# Fitting a nanobody to the helices of a Thermococcus PIN protein

A helical surface offers few backbone hydrogen bonds, since most are already used within the helices. A binder must work mainly with side chains, and at this site they are a mixture: leucines, isoleucines, alanines and a tryptophan lie among serine, threonine, glutamate and lysine. The problem is to cover the greasy parts without leaving the polar ones short of partners.

The target was a putative PIN family toxin component of a toxin-antitoxin system from Thermococcus sp., possibly a single domain of that protein. All structures and binding outcomes here came from computation, not measurement.

Target sequence: MKVVLDTNVVLGALIKPNGLASLLVRALDRERLVNYTSEDALTELSLKVAILQENERLSPTWKKTLAHFIAASEIVSPLHRFEICRDADDDKWLEIAYEAKADFILTWDRIFWI

Starting nanobody: QVQLVESGGGSVQAGGSLRLSCAASGNTDDLNNMGWFRQGPGKEREGVASITLILGRTYYTDSVKGRFTISQDNAKNTIYLQMNSLKPEDTAMYFCAGSDRFVEVMLRVNAYAYWGRGTQVTVSS

Predicted structure:
């Protein structure tokens, strides 16, 4: 199964160690439930994690959770650029999902089947 | 407190290879960036290569791209610098450095708080 977790889902897993997002990240596995990401998505993630670290909002287990997320993820370089979403920042999730042939995009408010 | 110990320095002919190692000990859970810096005779300390330990992103100064490779072994809290196609200009004291900042500090000397004592690399013609 191939999924794309948006940045806010991953950040939620780093803030609340026993929440739904943390459970999803721990369930990632390179053989059964593979996450796909991009360099642009990782850049966004790293900037927001640094802000959370500065503000002391990260859980005590955040580094372990993030390390697992990275280990269970594949990096793609999307060849197509979309201008579909109201928020242009969200087009990158569709671009990653298209490149990876992902089954789902997971966000806080919905799951997108592809 | 984090301690950094370099090894693998030495003398080599131009065109040769060396592999530097830097082992971290102490409060290593605080480290988020590590890197290699060098200082030649009469020169300022300059960044060579760095890595973000969780994301695995790497940065290189232009003069070493394609010749040097930084890597990590998280189980050993160790980073490496594989130096290939060495030139006399690569002769310097090489220092391992560490930062507790999660933000990508790249090759910015002032962003690194922990330093090793250095290992000498000498490349002869």
């Amino acid at each position: 199964m191939k999924v794309v977790l948006d940045t806010n889902v991953v950040l939620g897993a780093l803030i609340k160690p026993n929440g739904l997002a943390s459970l999803l990240v721990r369930a990632l596995d390179r053989e059964r439930l593979v996450n796909y990401t991009s360099e642009d998505a990782l850049t966004e993630l790293s900037l927001k994690v640094a802000i959370l670290q500065e503000n002391e909002r990260l859980s005590p287990t955040w580094k372990k959770t993030l390390a697992h997320f990275i280990a269970a993820s594949e990096i793609v370089s999307p060849l197509h650029r979309f201008e579909i979403c109201r928020d242009a920042d969200d087009d990158k999730w569709l671009e990653i999902a298209y490149e990876a042939k992902a089954d789902f995009i997971l966000t806080w408010d919905r799951i997108f089947w592809i | 407190q984090v301690q950094l110990v370099e090894s693998g320095g030495g003398s080599v002919q131009a065109g040769g290879s060396l592999r530097l190692s830097c082992a971290a000990s102490g409060n290593t859970d605080d480290l988020n960036n590590m890197g290699w810096f060098r200082q030649g005779p009469g020169k300022e300390r300059e960044g060579v290569a760095s890595i973000t330990l969780i994301l695995g992103r790497t940065y290189y100064t232009d003069s070493v791209k394609g010749r040097f490779t930084i890597s990590q072994d998280n189980a050993k809290n160790t980073i490496y610098l594989q130096m290939n196609s060495l030139k006399p200009e690569d002769t310097a004291m090489y220092f391992c450095a560490g930062s507790d900042r999660f933000v990508e500090v790249m090759l910015r000397v002032n962003a690194y708080a922990y330093w090793g004592r250095g290992t000498q690399v000498t490349v002869s013609s």

Residues are numbered sequentially along each chain, with no antibody numbering scheme. All three binding loops of the starting nanobody reached the target. CDR1 hydrogen-bonded to the target's Lys63, CDR2 stretched from its Glu39 to its Ile70, and CDR3 lay around its Ala50. Each round edited the running best, initially this starting design, and was compared with it.

Round 1. The edits were R57Q in CDR2 and F102L in CDR3. Arg57 had formed a salt bridge and a backbone hydrogen bond with the target's Glu39, hydrogen-bonded to its Thr43 and leaned on its Leu42. Phe102 had rested against the target's Ser46, Val49, Ala50, Trp62 and Leu66, with a backbone hydrogen bond to Gln53. The variant was expected to be a far weaker binder and could not be placed reliably. Losing the charge, the aromatic ring or both may have been responsible.

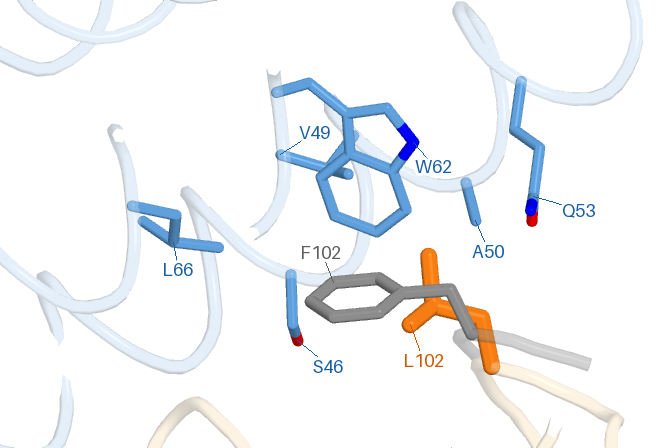
F102L beside the target's Val49, Ala50, Trp62 and Leu66, with the old side chain gray, the new one orange and target residues blue. Only one of the repeated predictions is pictured each time, with dashes for its possible hydrogen bonds; only those that persist from model to model count as bonds in the text.

Round 2. D30E lengthened a CDR1 residue that grazed the target's Lys63, while R57G removed the side chain reaching its Glu39, Leu42 and Thr43. A far weaker binder was expected, and the model settled on no clear arrangement. Glycine can supply neither charge nor side-chain packing, making it the likelier culprit, though the edits were not separated.

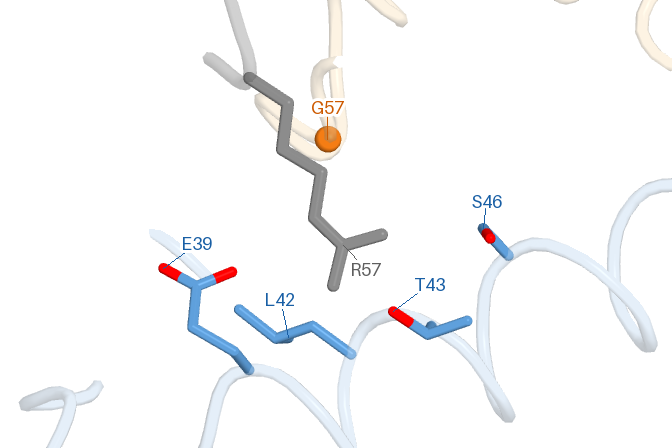
R57G near the target's Glu39, Leu42, Thr43 and Ser46.

Round 3. E104I replaced a CDR3 glutamate that only brushed the target's Ser46. This design was expected to be a much weaker binder, with no trustworthy placement. So faint a contact did not explain the size of the loss.

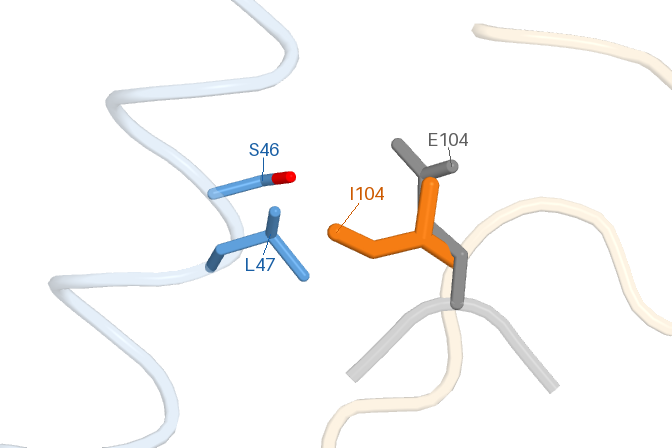
E104I laid onto the earlier design's pose, near the target's Ser46 and Leu47.

Round 4. D29Y and L31D changed CDR1 residues whose backbones hydrogen-bonded to the target's Lys63. The pair was expected to make a far weaker binder, and its position on the target was uncertain. Backbone bonds depend on loop shape, which a bulky ring or a relocated charge could have disturbed.

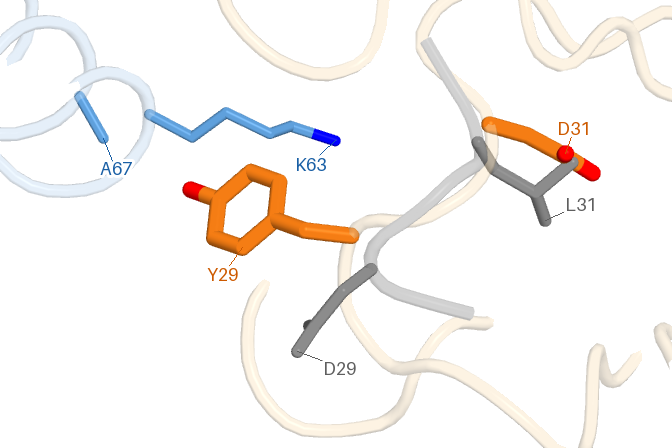
D29Y and L31D laid onto the earlier design's pose, near the target's Lys63 and Ala67.

Round 5. G56R added a long, charged side chain at a CDR2 position with no consistent target contact. The result was expected to be a stronger binder and became the running best. Arg56 itself only skimmed the target's Ile70, but the binder's Ile54 gained contact with Ala67 and its Leu55 with Leu66, while its Leu31 lost the bond to Lys63. Replacing a flexible glycine may have settled the loop against the helix.

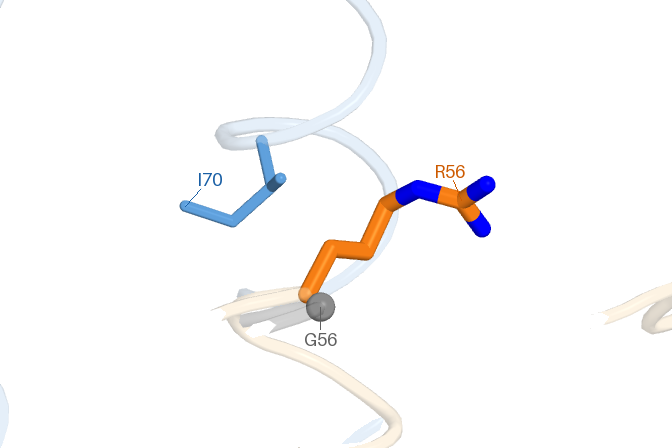
G56R beside the target's Ile70.

Round 6. I54L was combined with E104I. In CDR2, Ile54 had lain against the target's Trp62, Lys63, Leu66 and Ala67, while Glu104 still just reached its Ser46. The expectation was a far weaker binder, for which no dependable complex emerged. E104I had been costly alone in round 3, so the leucine's share was unclear.

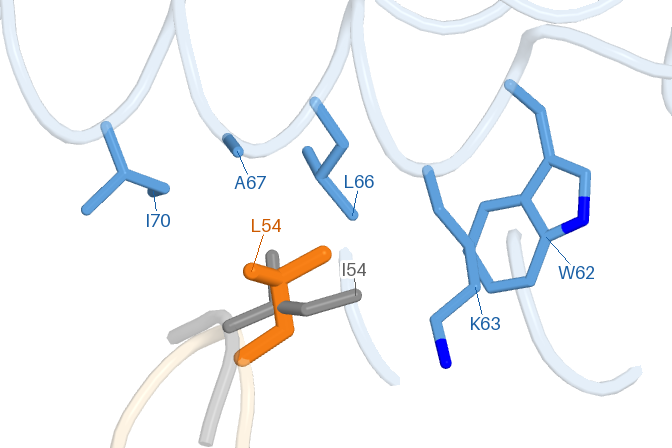
I54L among the target's Trp62, Lys63, Leu66, Ala67 and Ile70.

Round 7. R57V shortened the residue that paired with the target's Glu39 and met its Leu42 and Thr43. A113S changed a CDR3 residue with no regular target contact. Together they were expected to give a far weaker binder, and the nanobody's placement was unresolved. Valine cannot form arginine's polar bonds, a plausible cost in this version of the design.

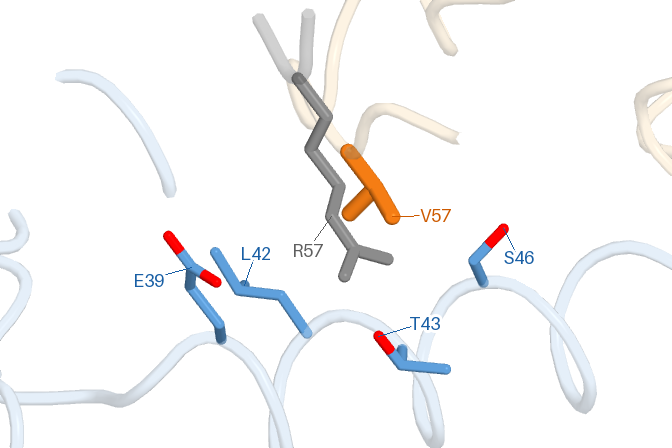
R57V near the target's Glu39, Leu42, Thr43 and Ser46.

Round 8. A113S was made alone, adding a hydroxyl where alanine had made no lasting contact. The design was expected to be about as strong a binder as the running best, which was kept. Ser113 also stayed clear of the target, pointing to R57V as the source of the previous loss.

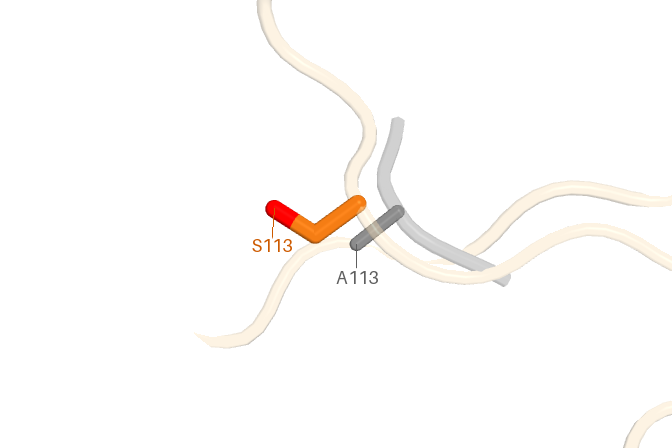
A113S, with no target residue close enough to be drawn.

Round 9. R57Y put an aromatic ring in place of the arginine at the target's Glu39, Leu42 and Thr43. V103A trimmed a CDR3 residue that by then only grazed its Ala50. This variant was expected to be a far weaker binder and had no convincing bound position. Tyrosine's bulk may have been a poor substitute for the salt bridge, though Ala103 could also have contributed.

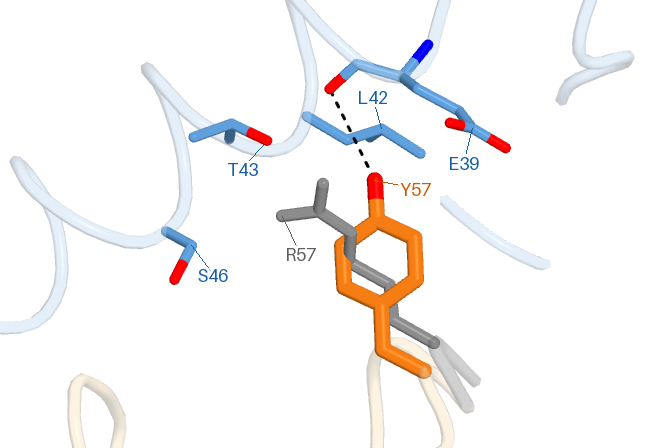
R57Y near the target's Glu39, Leu42, Thr43 and Ser46.

Round 10. L55T and R56H altered neighbors in CDR2. Leu55 had nestled against the target's Ser46, Leu66 and Ile70, and Arg56 had brushed its Ile70. A much weaker binder was expected, with no reliable model of the complex. The smaller, more polar threonine probably covered this greasy patch poorly, but histidine may also have undone the benefit of Arg56.

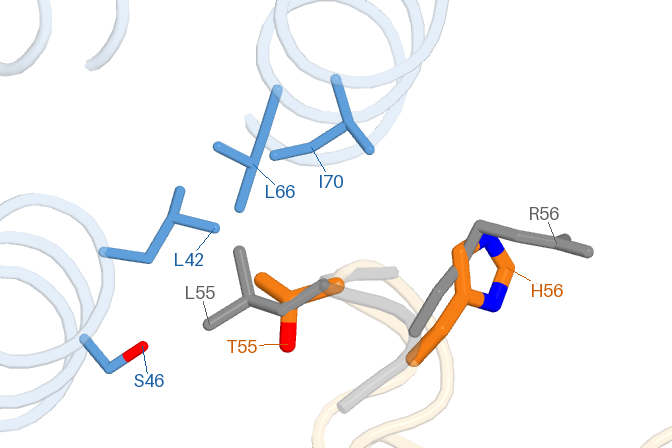
L55T and R56H near the target's Leu42, Ser46, Leu66 and Ile70.

Round 11. L31I changed a residue in light contact with the target's Lys63. F102Y added a hydroxyl to the ring lying among its Val49, Ala50, Trp62 and Leu66. The design was expected to be a far weaker binder and could not be positioned with confidence. Burying a hydroxyl among nonpolar side chains is often costly, although the CDR1 edit could not be ruled out.

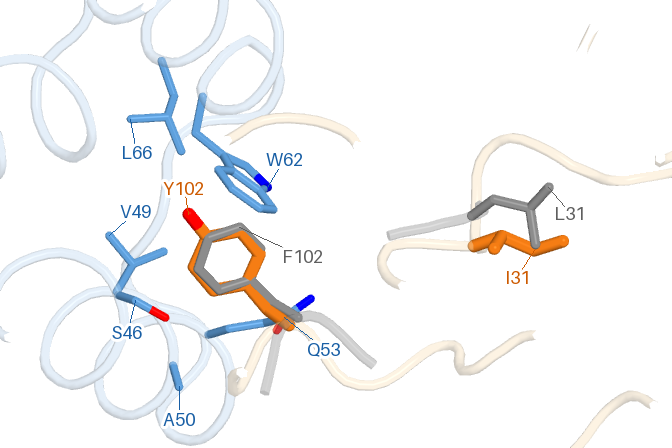
F102Y and L31I, shown with the target's Val49, Ala50, Trp62 and Leu66.

Round 12. R57V was made alone, replacing the arginine that engaged the target's Glu39, Leu42 and Thr43. It was expected to yield a far weaker binder, and its placement was again uncertain. This edit was therefore enough to account for round 7, probably because nothing made up for the lost polar bonds.

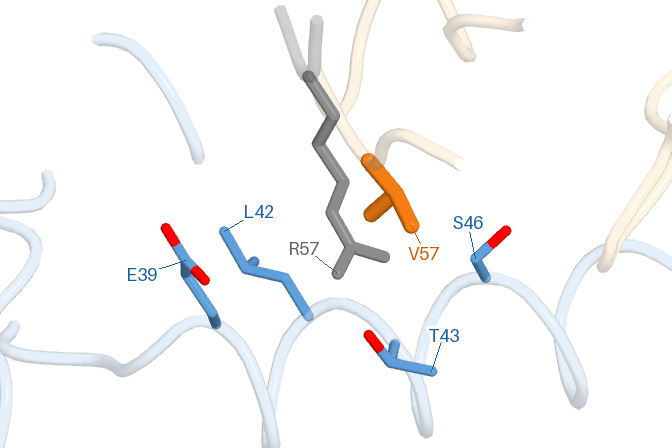
R57V beside the target's Glu39, Leu42, Thr43 and Ser46.

Round 13. R57V, at that same arginine, was paired with M106P, at a CDR3 methionine with no persistent target contact. The combination was expected to be a stronger binder, and both edits entered the running best. Val57 lay against the target's Leu42 and Thr43, while Pro106 stayed off the surface. The binder's Thr52 gained a hydrogen bond to Ser46, its Arg101 one to the backbone of Gln53, and its Leu55 reached Leu45, though its Ile54 left Ala67. Proline was the only difference from round 12. It may have stiffened CDR3 into a fit that no longer needed the salt bridge.

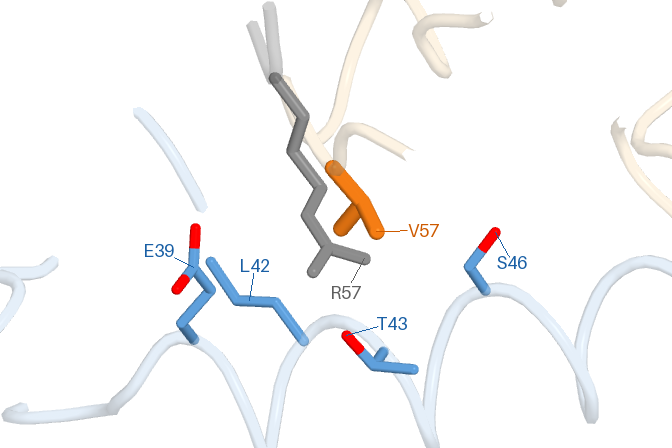
R57V with the target's Glu39, Leu42, Thr43 and Ser46.

Round 14. L55P and T58E both fell in CDR2. Leu55 had spanned the target's Leu45, Ser46, Leu66 and Ile70, whereas Thr58 had no stable contact. The expected result was a far weaker binder, with no clear seat on the target. Proline lacks leucine's reach and constrains the backbone, a likely problem here, although the new charge was not tested separately.

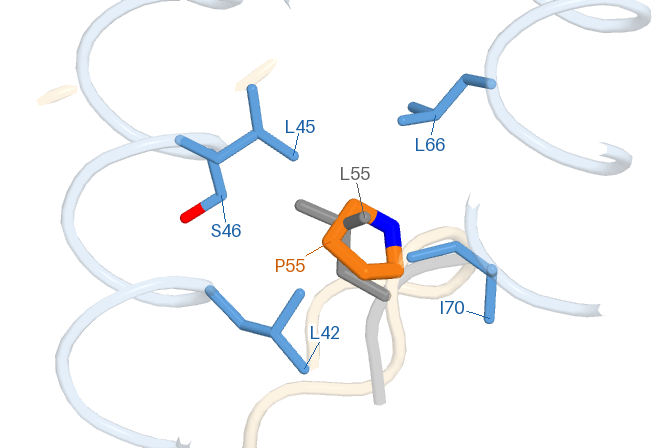
L55P near the target's Leu42, Leu45, Ser46, Leu66 and Ile70.

Round 15. D30W enlarged the residue grazing the target's Lys63. R101L replaced the CDR3 arginine that lay along its Gln53 and hydrogen-bonded to that residue's backbone. This pair was expected to be a far weaker binder. Trp30 still only skimmed Lys63, and Leu101 kept the contact with Gln53 but not the hydrogen bond. The bond from the binder's Thr52 to Ser46 also disappeared. Losing arginine's polar tip may have mattered, though neither edit was isolated.

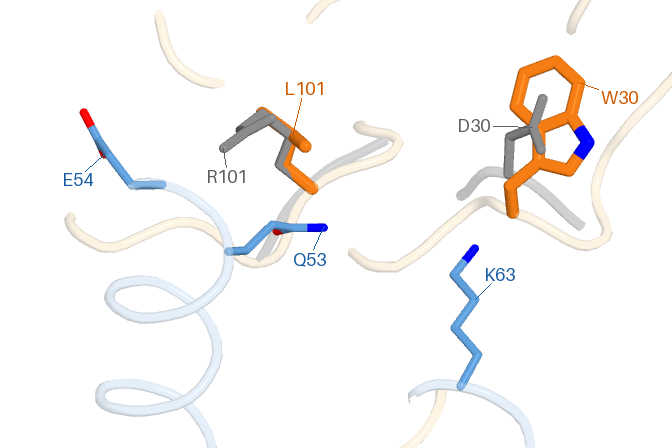
R101L and D30W with the target's Gln53, Glu54 and Lys63.

Round 16. L55M exchanged the branched side chain against the target's Leu45, Ser46, Leu66 and Ile70 for a more flexible one. The variant was expected to be a weaker binder. Met55 touched the same residues, but the binder's Thr52 lost its bond to Ser46 and its Val57 lost contact with Thr43. Leucine's shape seemed to seat the surrounding loop better.

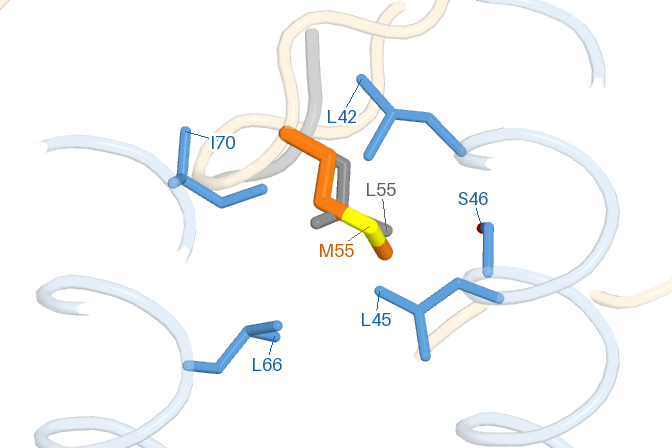
L55M among the target's Leu42, Leu45, Ser46, Leu66 and Ile70.

Round 17. I54L and E104I were made on the design carrying Val57 and Pro106. Here Ile54 touched the target's Lys63 and Leu66, while Glu104 lay against its Leu47 and Ile51, close to the like charge of its Glu54. The result was expected to be a stronger binder and became the running best. Leu54 met the target's Leu66 and Ala67, and Ile104 met its Ala50, Ile51 and Glu54, although the binder's Thr52 lost its bond to Ser46. Unlike in round 6, position 104 already faced a greasy patch beside an acid, where isoleucine plausibly relieved repulsion. The individual contributions remained unknown.

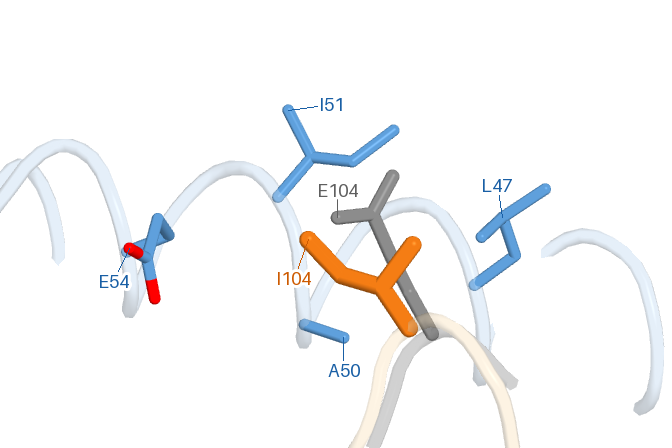
E104I beside the target's Leu47, Ala50, Ile51 and Glu54.

Round 18. V57M lengthened the residue on the target's Leu42 and Thr43. F102L shrank the one against its Ser46, Val49, Ala50, Trp62 and Leu66. A far weaker binder was expected. Met57 additionally reached the target's Glu39, but Leu102 lost Ser46 and Leu66 while keeping the backbone bond to Gln53. The binder's Leu55 also left Leu45, and its Ile104 left Ala50. Leucine probably underfilled the ring's space, though methionine may have shared the blame.

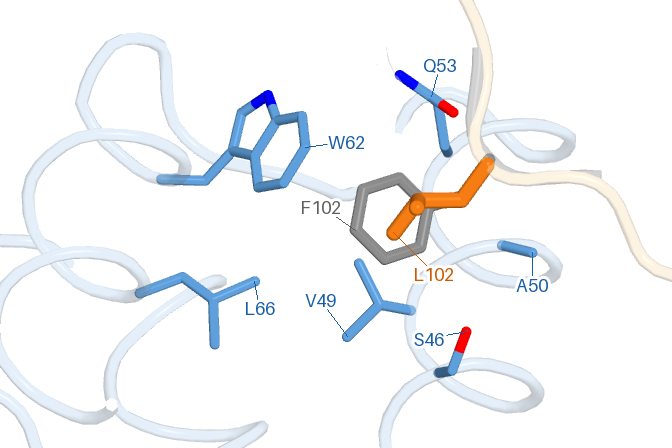
F102L with the target's Ser46, Val49, Ala50, Gln53, Trp62 and Leu66.

The best design overall came from round 17 and carried I54L, G56R, R57V, E104I and M106P. It was expected to be a far stronger binder than the start, although its modelled interface was only moderately confident.

Final nanobody: QVQLVESGGGSVQAGGSLRLSCAASGNTDDLNNMGWFRQGPGKEREGVASITLLLRVTYYTDSVKGRFTISQDNAKNTIYLQMNSLKPEDTAMYFCAGSDRFVIVPLRVNAYAYWGRGTQVTVSS

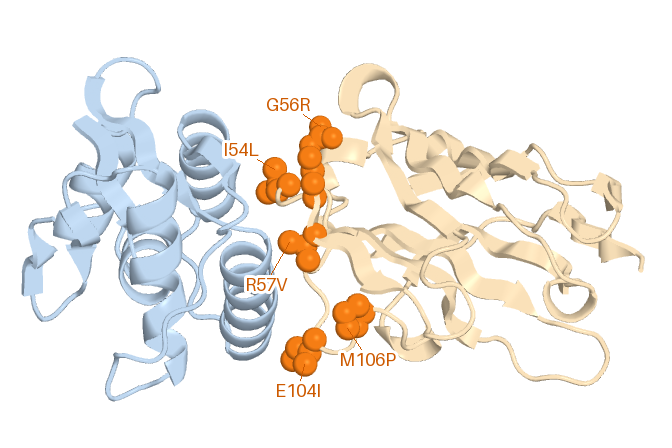
The whole final complex, with the target pale blue, the binder pale orange and side chains that differ from the start as orange spheres.

For this target, the predictions favored a nonpolar center built from the binder's Phe102, against the target's Val49, Ala50, Trp62 and Leu66, and its Leu55, against Leu45, Ser46, Leu66 and Ile70. Compact hydrophobic side chains extended it: the binder's Leu54 at Leu66 and Ala67, Val57 at Leu42 and Thr43, and Ile104 at Ala50 and Ile51. At the edges, the favored design kept hydrogen bonds from Arg101 and the Phe102 backbone to the target's Gln53, and from Asn32 and the backbones of Asp29 and Leu31 to its Lys63.

The predictions also favored Arg56 and Pro106, which hardly met the target and probably acted through loop shape. They argued against replacing Leu55 and, from paired edits only, against replacing Phe102 or Arg101 or reworking CDR1. Other choices depended on context: avoid removing Arg57 without the accompanying Pro106, and avoid Ile104 unless CDR3 already presents that position to the greasy patch beside the target's Glu54.